# Designing a minibinder against a clostridial universal stress protein

The target is a universal stress protein from Clostridia, or possibly one domain of it. Its site consists of a strand available for backbone pairing, a neighboring helix and a loop bearing a phenylalanine.

Target sequence: MITEKKEKILVLATAQRNALRLIDYGFSIALANDGELHILHIQKGNSVFDGRHTLKRLQELIDYGSRLGACIHVQCDMDVARCIGSFVEKEEITRVVMGESGQEENEKALSECDRILEVIPEEVRLHVVAREEVQLQRMIV

Starting binder, 63 residues: SGSREIEVGGYRVRIEYEPSRPPSIEIRRLPDLTDPPVLVILNKDDVERAIEVVVEALKRAAQ

Predicted starting complex, target first:
């Protein structure tokens, strides 16, 4: 008899433009399933400091993710997709939240998205969040 | 192996050194430490720079 497995929701926070929307979506799934929320930021490179705005990104992740009770993971790798696959297996992630591939609009970014989809195990449920940014302005007005 | 611990800007910053594992920095909010941590996995060459960057960011946040 297989017991129910605790849901572990991983948000891939690699696309800065919609990171907060992805985190919000992951939080709603974690809440709905009484699961754990995990946020993973992988800096492509040999150092977590190979990207611009390292300080700002760390501060934003600390501030926002901590308020939602998320465990926040920051690391670097030259092969981002492989790193994600290893993380998913090691941490026994049950669901992955990522942004829609059309956001990047270049061939390199599309290739990386395809690679990520290939490394996620079949049993892991994938949530792809659509690109919807204009509706927040209506709510403010 | 070893560890270092720094308190700055209302946070505890714990640095772990192990020969068989990449070094890491764990950041937790004080005083209750009830929030989940921020975990930064480093290579050996980044450790001192990472400490400087994190400490400076947390000092700024405290102002």
């Amino acid at each position: 008899m297989i017991t129910e497995k605790k849901e572990k929701i991983l948000v891939l926070a690699t696309a800065q433009r919609n990171a907060l929307r992805l985190i919000d979506y992951g939080f709603s799934i974690a809440l709905a399933n009484d699961g754990e929320l995990h946020i993973l930021h992988i800096q492509k490179g040999n150092s977590v400091f190979d990207g611009r705005h390292t300080l700002k990104r760390l501060q934003e992740l600390i501030d926002y993710g901590s308020r939602l009770g998320a465990c926040i993971h920051v690391q670097c790798d030259m092969d981002v997709a492989r790193c994600i696959g290893s993380f998913v297996e090691k941490e026994e992630i049950t669901r992955v939240v990522m942004g829609e591939s059309g956001q990047e609009e270049n061939e390199k970014a599309l290739s990386e998205c395809d690679r990520i989809l290939e490394v996620i195990p079949e049993e892991v449920r994938l949530h792809v969040v659509a690109r919807e940014e204009v509706q927040l302005q209506r709510m403010i007005v | 192996s070893g560890s270092r611990e720094i308190e700055v800007g209302g946070y505890r910053v714990r640095i772990e050194y192990e020969p068989s594992r990449p070094p890491s920095i764990e950041i937790r909010r004080l005083p209750d430490l009830t929030d989940p941590p921020v975990l930064v996995i480093l290579n050996k060459d980044d450790v001192e720079r990472a400490i400087e960057v994190v400490v400076e960011a947390l000092k700024r946040a405290a102002q």

Binder residues 37 to 41 initially run alongside the target strand, making backbone hydrogen bonds to target I72 and V74. Binder P36 rests against target G69, A70 and C71, while binder D46, R49, A50 and V53 gather around target F49.

All structures here are modeled, so every effect on binding is a prediction rather than a measurement. Each trial makes substitutions in the incumbent, the best binder so far. Residues belong to the binder unless marked as the target's.

1. What do R29Y, P36S and R49W do to the starting design? Prediction: The effect is negative. R29 originally grazes the target helix, P36 fits against target G69 to C71, and R49 leans on target F49. The variant cannot be placed reliably, so its contacts are unknown.

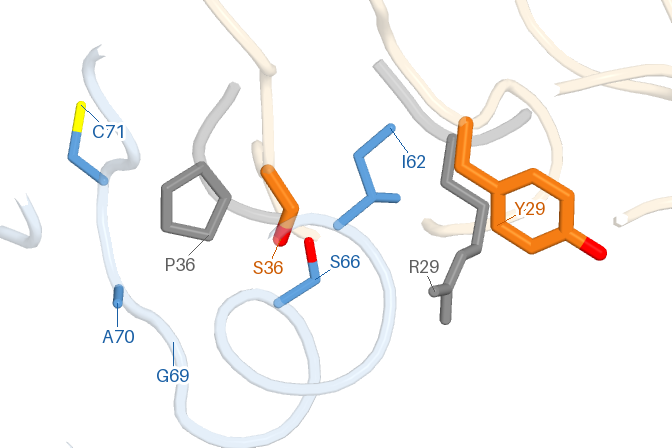
P36S and R29Y are overlaid on the earlier pose near target I62, S66 and C71, with old side chains gray, new ones orange and target residues blue. Here and below, any dashes link polar atoms that lie close in one sampled model; a bond that most other predictions lack is treated as absent in the text.

2. How do P36I and R49F fare? Prediction: The pair is computed to be unfavorable. Both new side chains are hydrophobic, yet no dependable pose emerges. This trial and the first both remove P36, suggesting that its rigid ring suits the target loop, though neither isolates it.

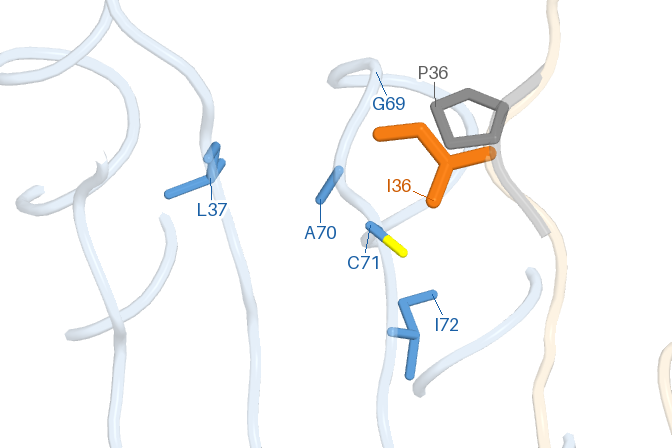
P36I is overlaid on the earlier pose beside target G69, A70 and C71.

3. What follows from P37F, L39E and R49H? Prediction: The effect is neutral, and the starting design stays. F37 and E39 keep the backbone bonds to the target strand, which need no particular side chain, and H49 still meets target F49. Positions 36 and 37 lose their packing against target C71, and Y11 leaves target I62.

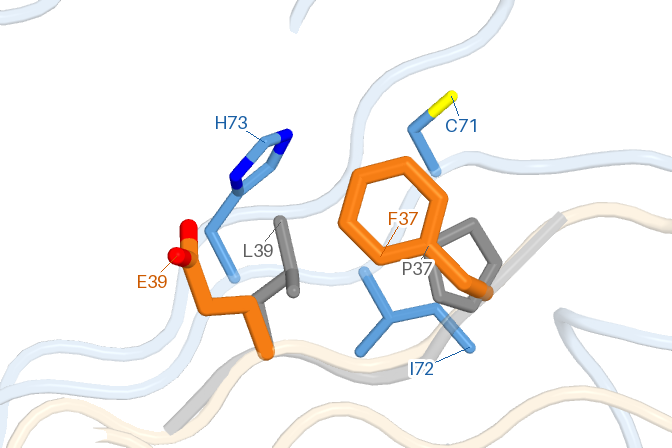
L39E and P37F appear with target C71, I72 and H73.

4. What happens with D45K, D46E and R49E? Prediction: These substitutions are computed to be unfavorable. In the incumbent, D45 has no lasting partner, D46 hydrogen-bonds to target S47, and R49 touches target F49. Two charges are reversed, but without a trustworthy pose the cause remains open.

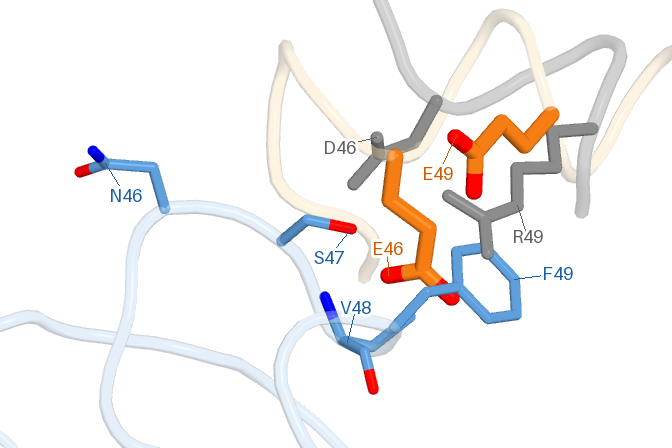
D46E and R49E are overlaid on the earlier pose near target S47 and F49.

5. How does the binder respond to L39G, I41R and D46S? Prediction: The effect is negative. L39 and I41 normally pair with the target strand, and D46 holds target S47. The variant's placement is uncertain; flexible glycine may weaken the pairing strand.

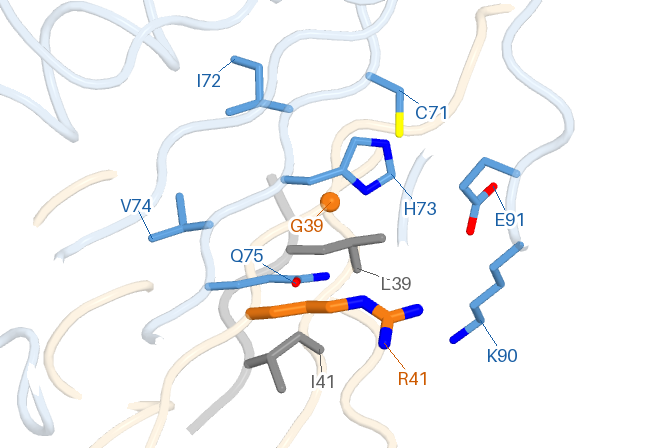
L39G and I41R are shown along target C71 to Q75.

6. What comes of L39I with R49F? Prediction: The pair is computed to be favorable, and both enter the incumbent. I39 retains the backbone bonds to target I72 and V74, and binder F49 takes over arginine's contact with target F49. Isoleucine's preference for strands or packing between the aromatic rings could explain the gain.

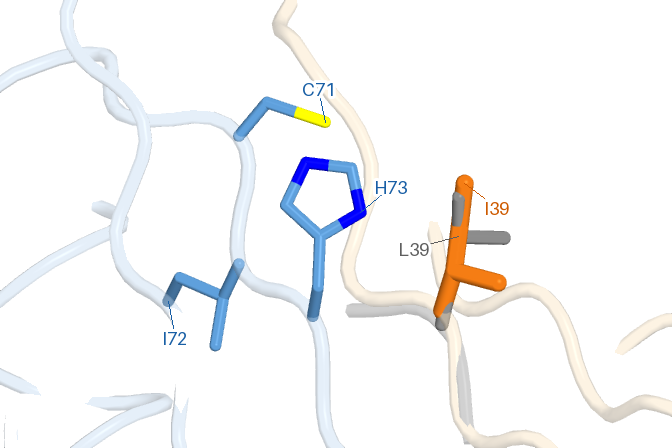
L39I is shown beside target C71, I72 and H73.

7. Where do S1P, D46E and F49E lead? Prediction: Their effect is negative. Position 1 stays out of the interface. E46 keeps the hydrogen bond to target S47, but positions 46 and 49 both let go of target F49. Uncovering that ring may outweigh a new contact between E56 and target L55.

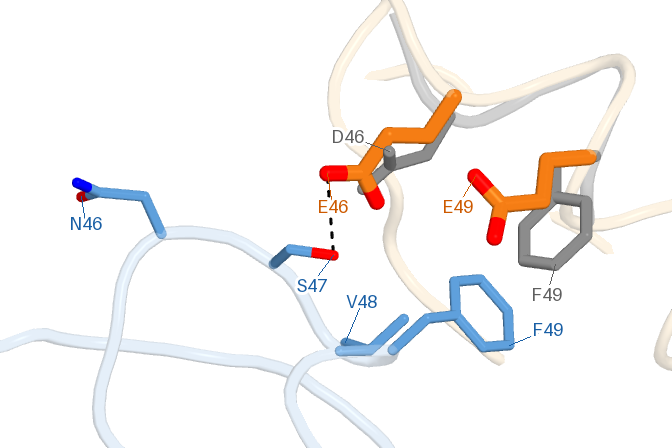
D46E and F49E appear with target N46 to F49.

8. What if R28Y accompanies D46E and F49E? Prediction: This set is computed to be unfavorable. Neither residue at 28 engages the target. A57 gains a backbone hydrogen bond to target Q59, but target F49 loses the same partners as before, again suggesting a cost from lost packing.

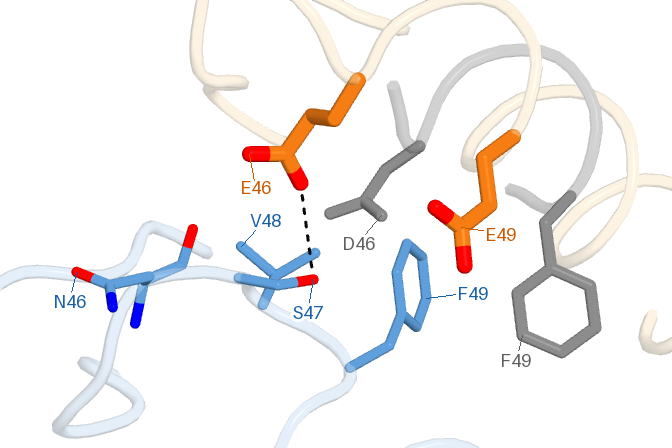
D46E and F49E are shown near target S47, V48 and F49.

9. How do L42P, D46E and L58N compare with the incumbent? Prediction: The effect is strongly positive, and all three are carried forward. On the binder helix, L58 only skims target I62, whereas N58 hydrogen-bonds to target S66. V53 and E56 gain hydrogen bonds to target Q59, although V38 leaves target I62. E46 preserves the contacts with target S47 and F49, and P42, like leucine, just brushes target V48. Better polar pairing between the helices is a plausible cause.

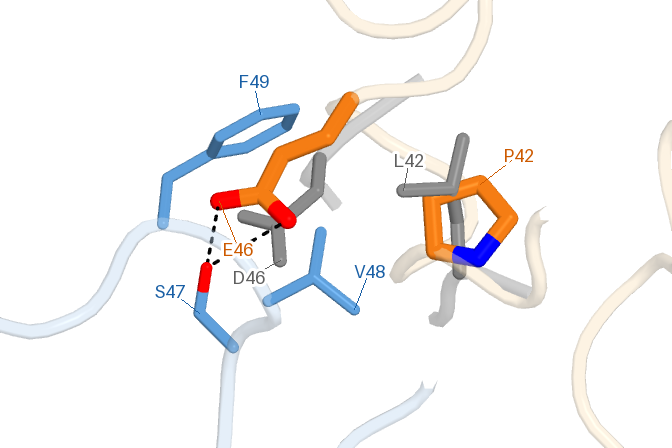
D46E and L42P appear beside target S47, V48 and F49.

10. What do R4V and D45R bring? Prediction: They are computed to be strongly unfavorable. Neither original residue has a steady target contact, and the variant has no reliable pose, so contacts do not explain the result.

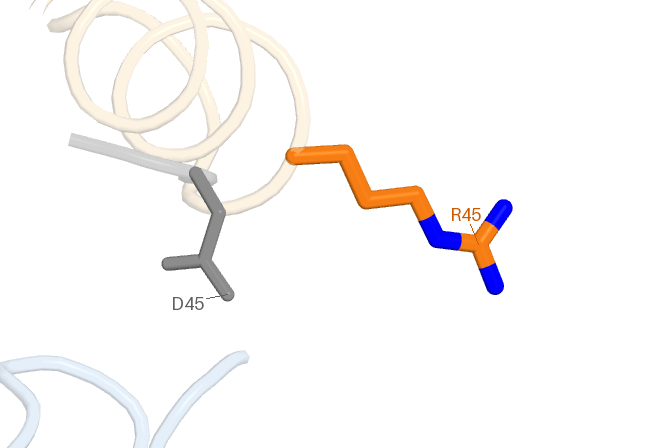
D45R is overlaid on the earlier pose, with no target residue close enough to draw.

11. What results from E18V, D45R and N58L? Prediction: The effect is strongly negative. Positions 18 and 45 remain off the interface. Leucine's side chain cannot hydrogen-bond to target S66, V53 loses target Q59, and E46 loses target F49, despite added packing by V38 and V40. This supports a role for N58, though D45R also features in the previous large drop.

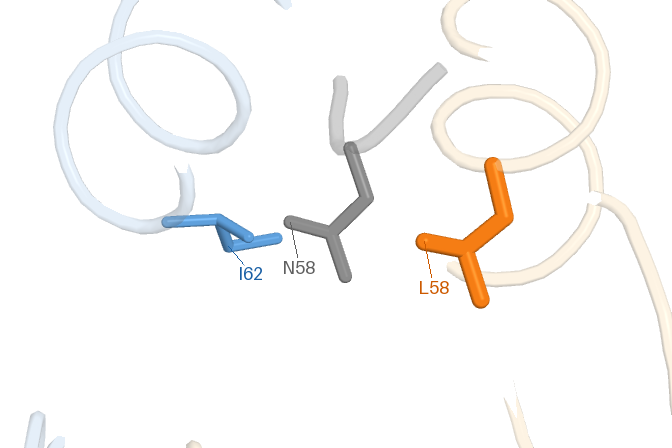
N58L appears near target I62, with the old binder overlaid on the new pose.

12. How do P22F, I41K and F49E perform? Prediction: The combination is computed to be favorable and becomes the incumbent. F22 reaches target C76, giving its loop a hydrophobic contact that proline lacks. K41 keeps the backbone bond to target V74 and the packing against target Q75. It lies near the like-charged target K90, while R21 no longer does. V38 regains target I62. Position 49 loses target L55, but this time glutamate still touches target F49, which may be why it is tolerated.

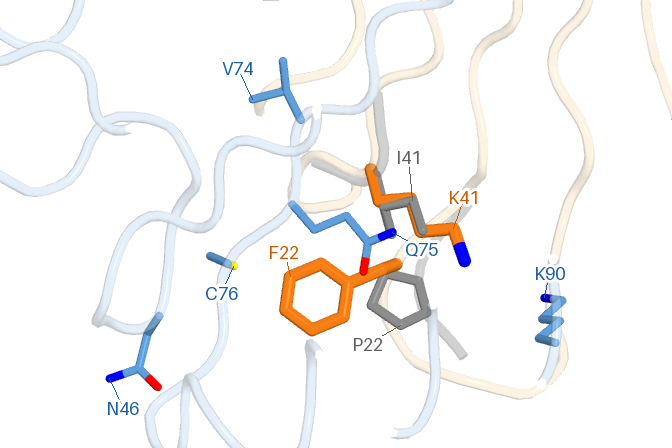
I41K and P22F are shown with target V74, Q75, C76 and K90.

13. What is the effect of E7D, I27M and K41I? Prediction: It is strongly negative. Positions 7 and 27 have no steady target partner before or after, yet the binder shifts. Residue 41 leaves the target strand for target I62, and the binder helix loses links to target Q59, D63 and S66. Which substitution drives the shift is unclear.

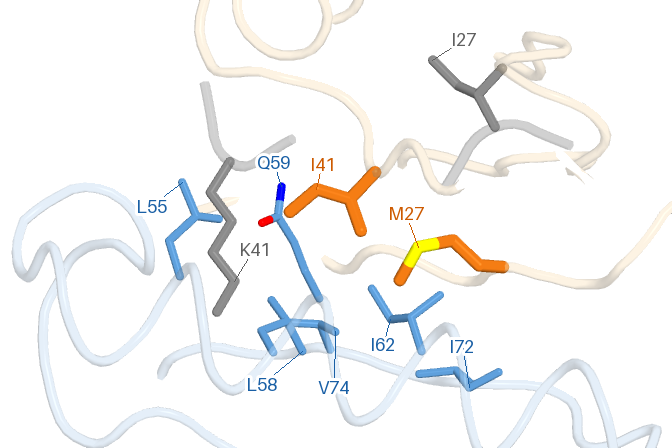
K41I and I27M appear near target I62, I72 and V74, with the old binder overlaid on the new pose.

14. How does the design fare with Y17P, K41I and N43P? Prediction: The set is computed to be strongly unfavorable. Beforehand, Y17 is outside the interface, K41 pairs with target V74, and N43 bonds to the backbone of target N46. No convincing pose remains. Proline lacks a backbone hydrogen-bond donor and may distort these loops.

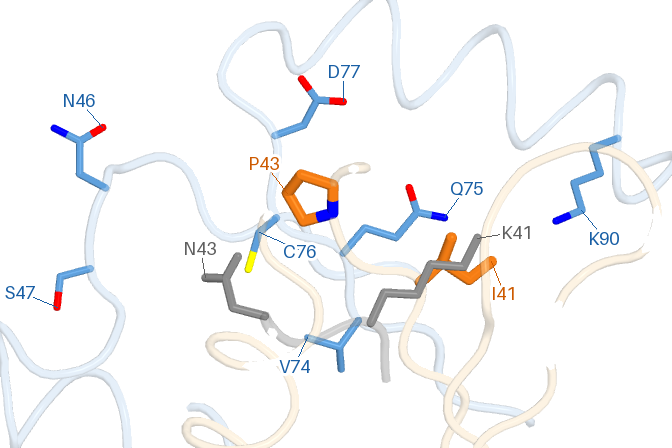
K41I and N43P are shown near target N46, V74, Q75 and K90.

15. What about K41I with D45R? Prediction: The effect is strongly negative. Isoleucine removes a positive charge near target K90, and arginine reverses the charge at a position with no steady contact. The pose is too uncertain to show why the design suffers.

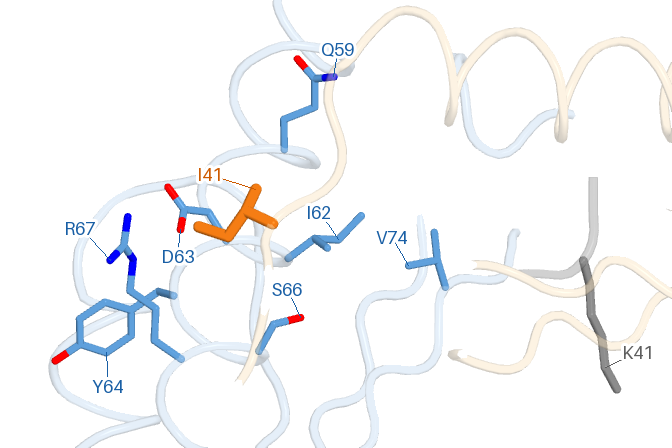
K41I is overlaid on the earlier pose, with target I62, S66 and V74 among the residues drawn.

16. What do K41I and N43P do on their own? Prediction: They are computed to be strongly unfavorable. I41 keeps lysine's strand contacts, while P43 trades the hydrogen bond to target N46 for packing against target C76. E46 gains contacts with target S47 and V48, but V53 loses its bond to target Q59. The lost bonds may matter more than the gains.

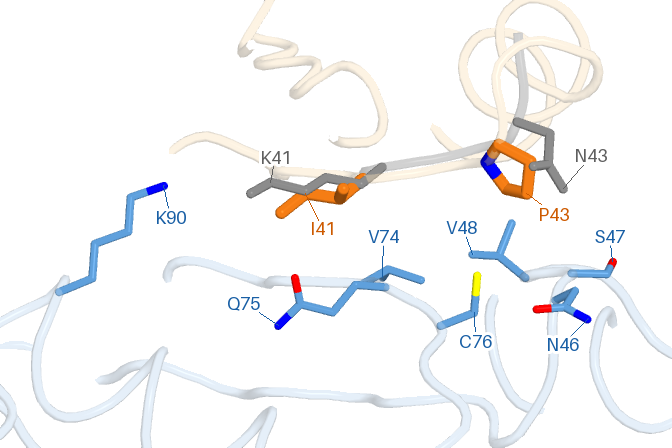
K41I and N43P appear with target N46, V74, Q75 and C76.

17. What changes with V38F and R60Q? Prediction: The effect is negative. F38 adds target V74 to valine's contacts with target I62 and I72. Q60 gives up the backbone bond to target R67 and only grazes target Q59. That glutamine on the target switches its bond from binder V53 to A57, and N58 replaces A57 against target I62. The bulkier ring may nudge the binder helix aside.

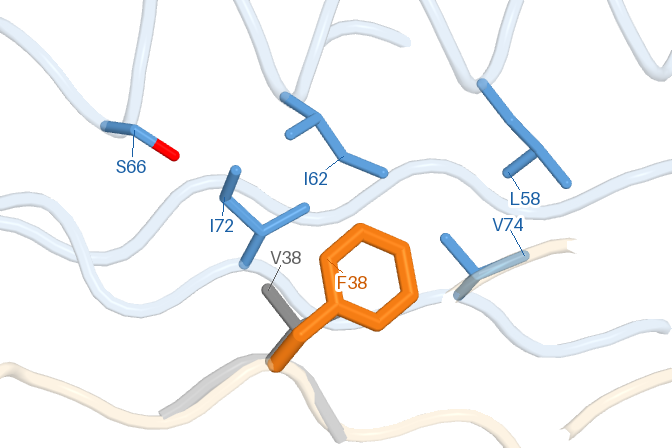
V38F is shown among target I62, I72 and V74.

18. How do N43P, D45R and N58L act together? Prediction: They are computed to be strongly unfavorable. R45 takes over the bond to target N46 as P43 moves against target C76. L58 exchanges the bond to target S66 for packing against target I62. F22 loses target C76, K41 loses target Q75, and V53 loses its bond to target Q59. New packing elsewhere apparently cannot compensate.

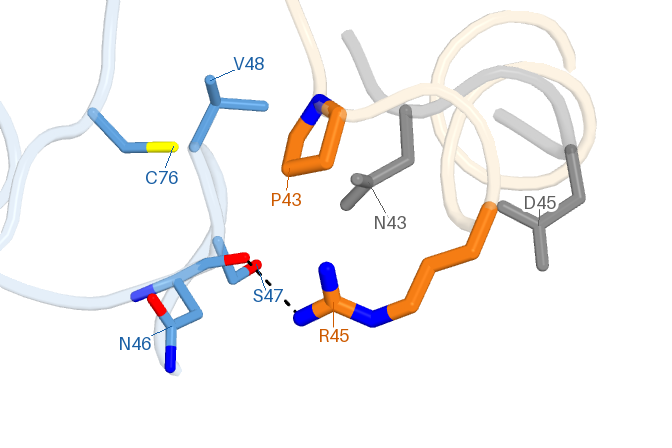
N43P and D45R appear near target N46, S47 and C76.

19. What follows from P37I and I39F? Prediction: The effect is strongly negative. P37 and I39 supply backbone bonds to the target strand, and their replacements yield no reliable pose. Both positions tolerate change in trial 3, so the trouble may lie with these particular side chains or their altered surroundings.

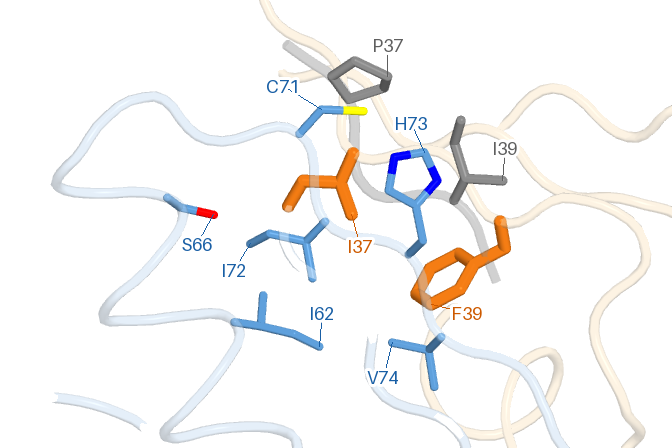
I39F and P37I are overlaid on the earlier pose along target C71 to V74.

The best design is the incumbent from trial 12, predicted to be far more favorable than the start. It carries P22F, L39I, I41K, L42P, D46E, R49E and L58N.

Final sequence: SGSREIEVGGYRVRIEYEPSRFPSIEIRRLPDLTDPPVIVKPNKDEVEEAIEVVVEANKRAAQ

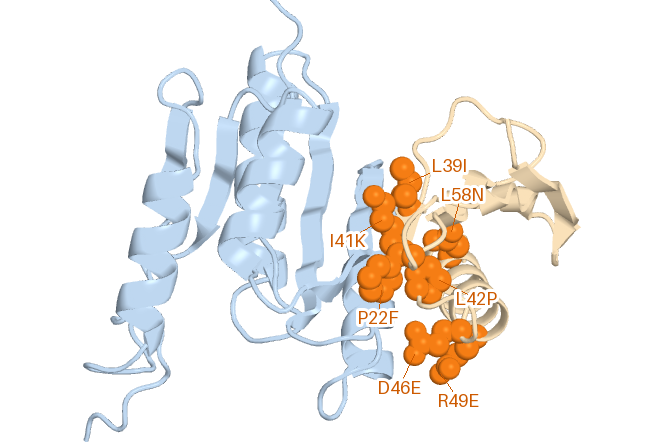
The final complex shows the target in pale blue and the binder in pale orange, with side chains that differ from the start as orange spheres.

The predictions favor a binder that pairs its backbone with target I72 and V74 through positions 37, 39 and 41. In the best model, prolines at 36 and 37 lead into compact, branched hydrophobic residues at 38 to 40, followed by lysine at 41. Nearby, aromatic F22 covers target C76.

On one flank, the predictions favor hydrogen-bonding side chains at 43 and 46 for target N46 and S47, with positions 46, 49 and 53 covering target F49. Keeping that contact seems to matter more than having an aromatic residue at 49. Along the target helix, they favor small side chains at 53, 57 and 61, asparagine at 58 for target S66, and backbone hydrogen bonds involving target Q59, D63 and R67.

The predictions argue against replacing P36 and against K41I, N43P, D45R, N58L or phenylalanine at 38 or 39. None of these is tested alone, so each warning is an inference from combined substitutions.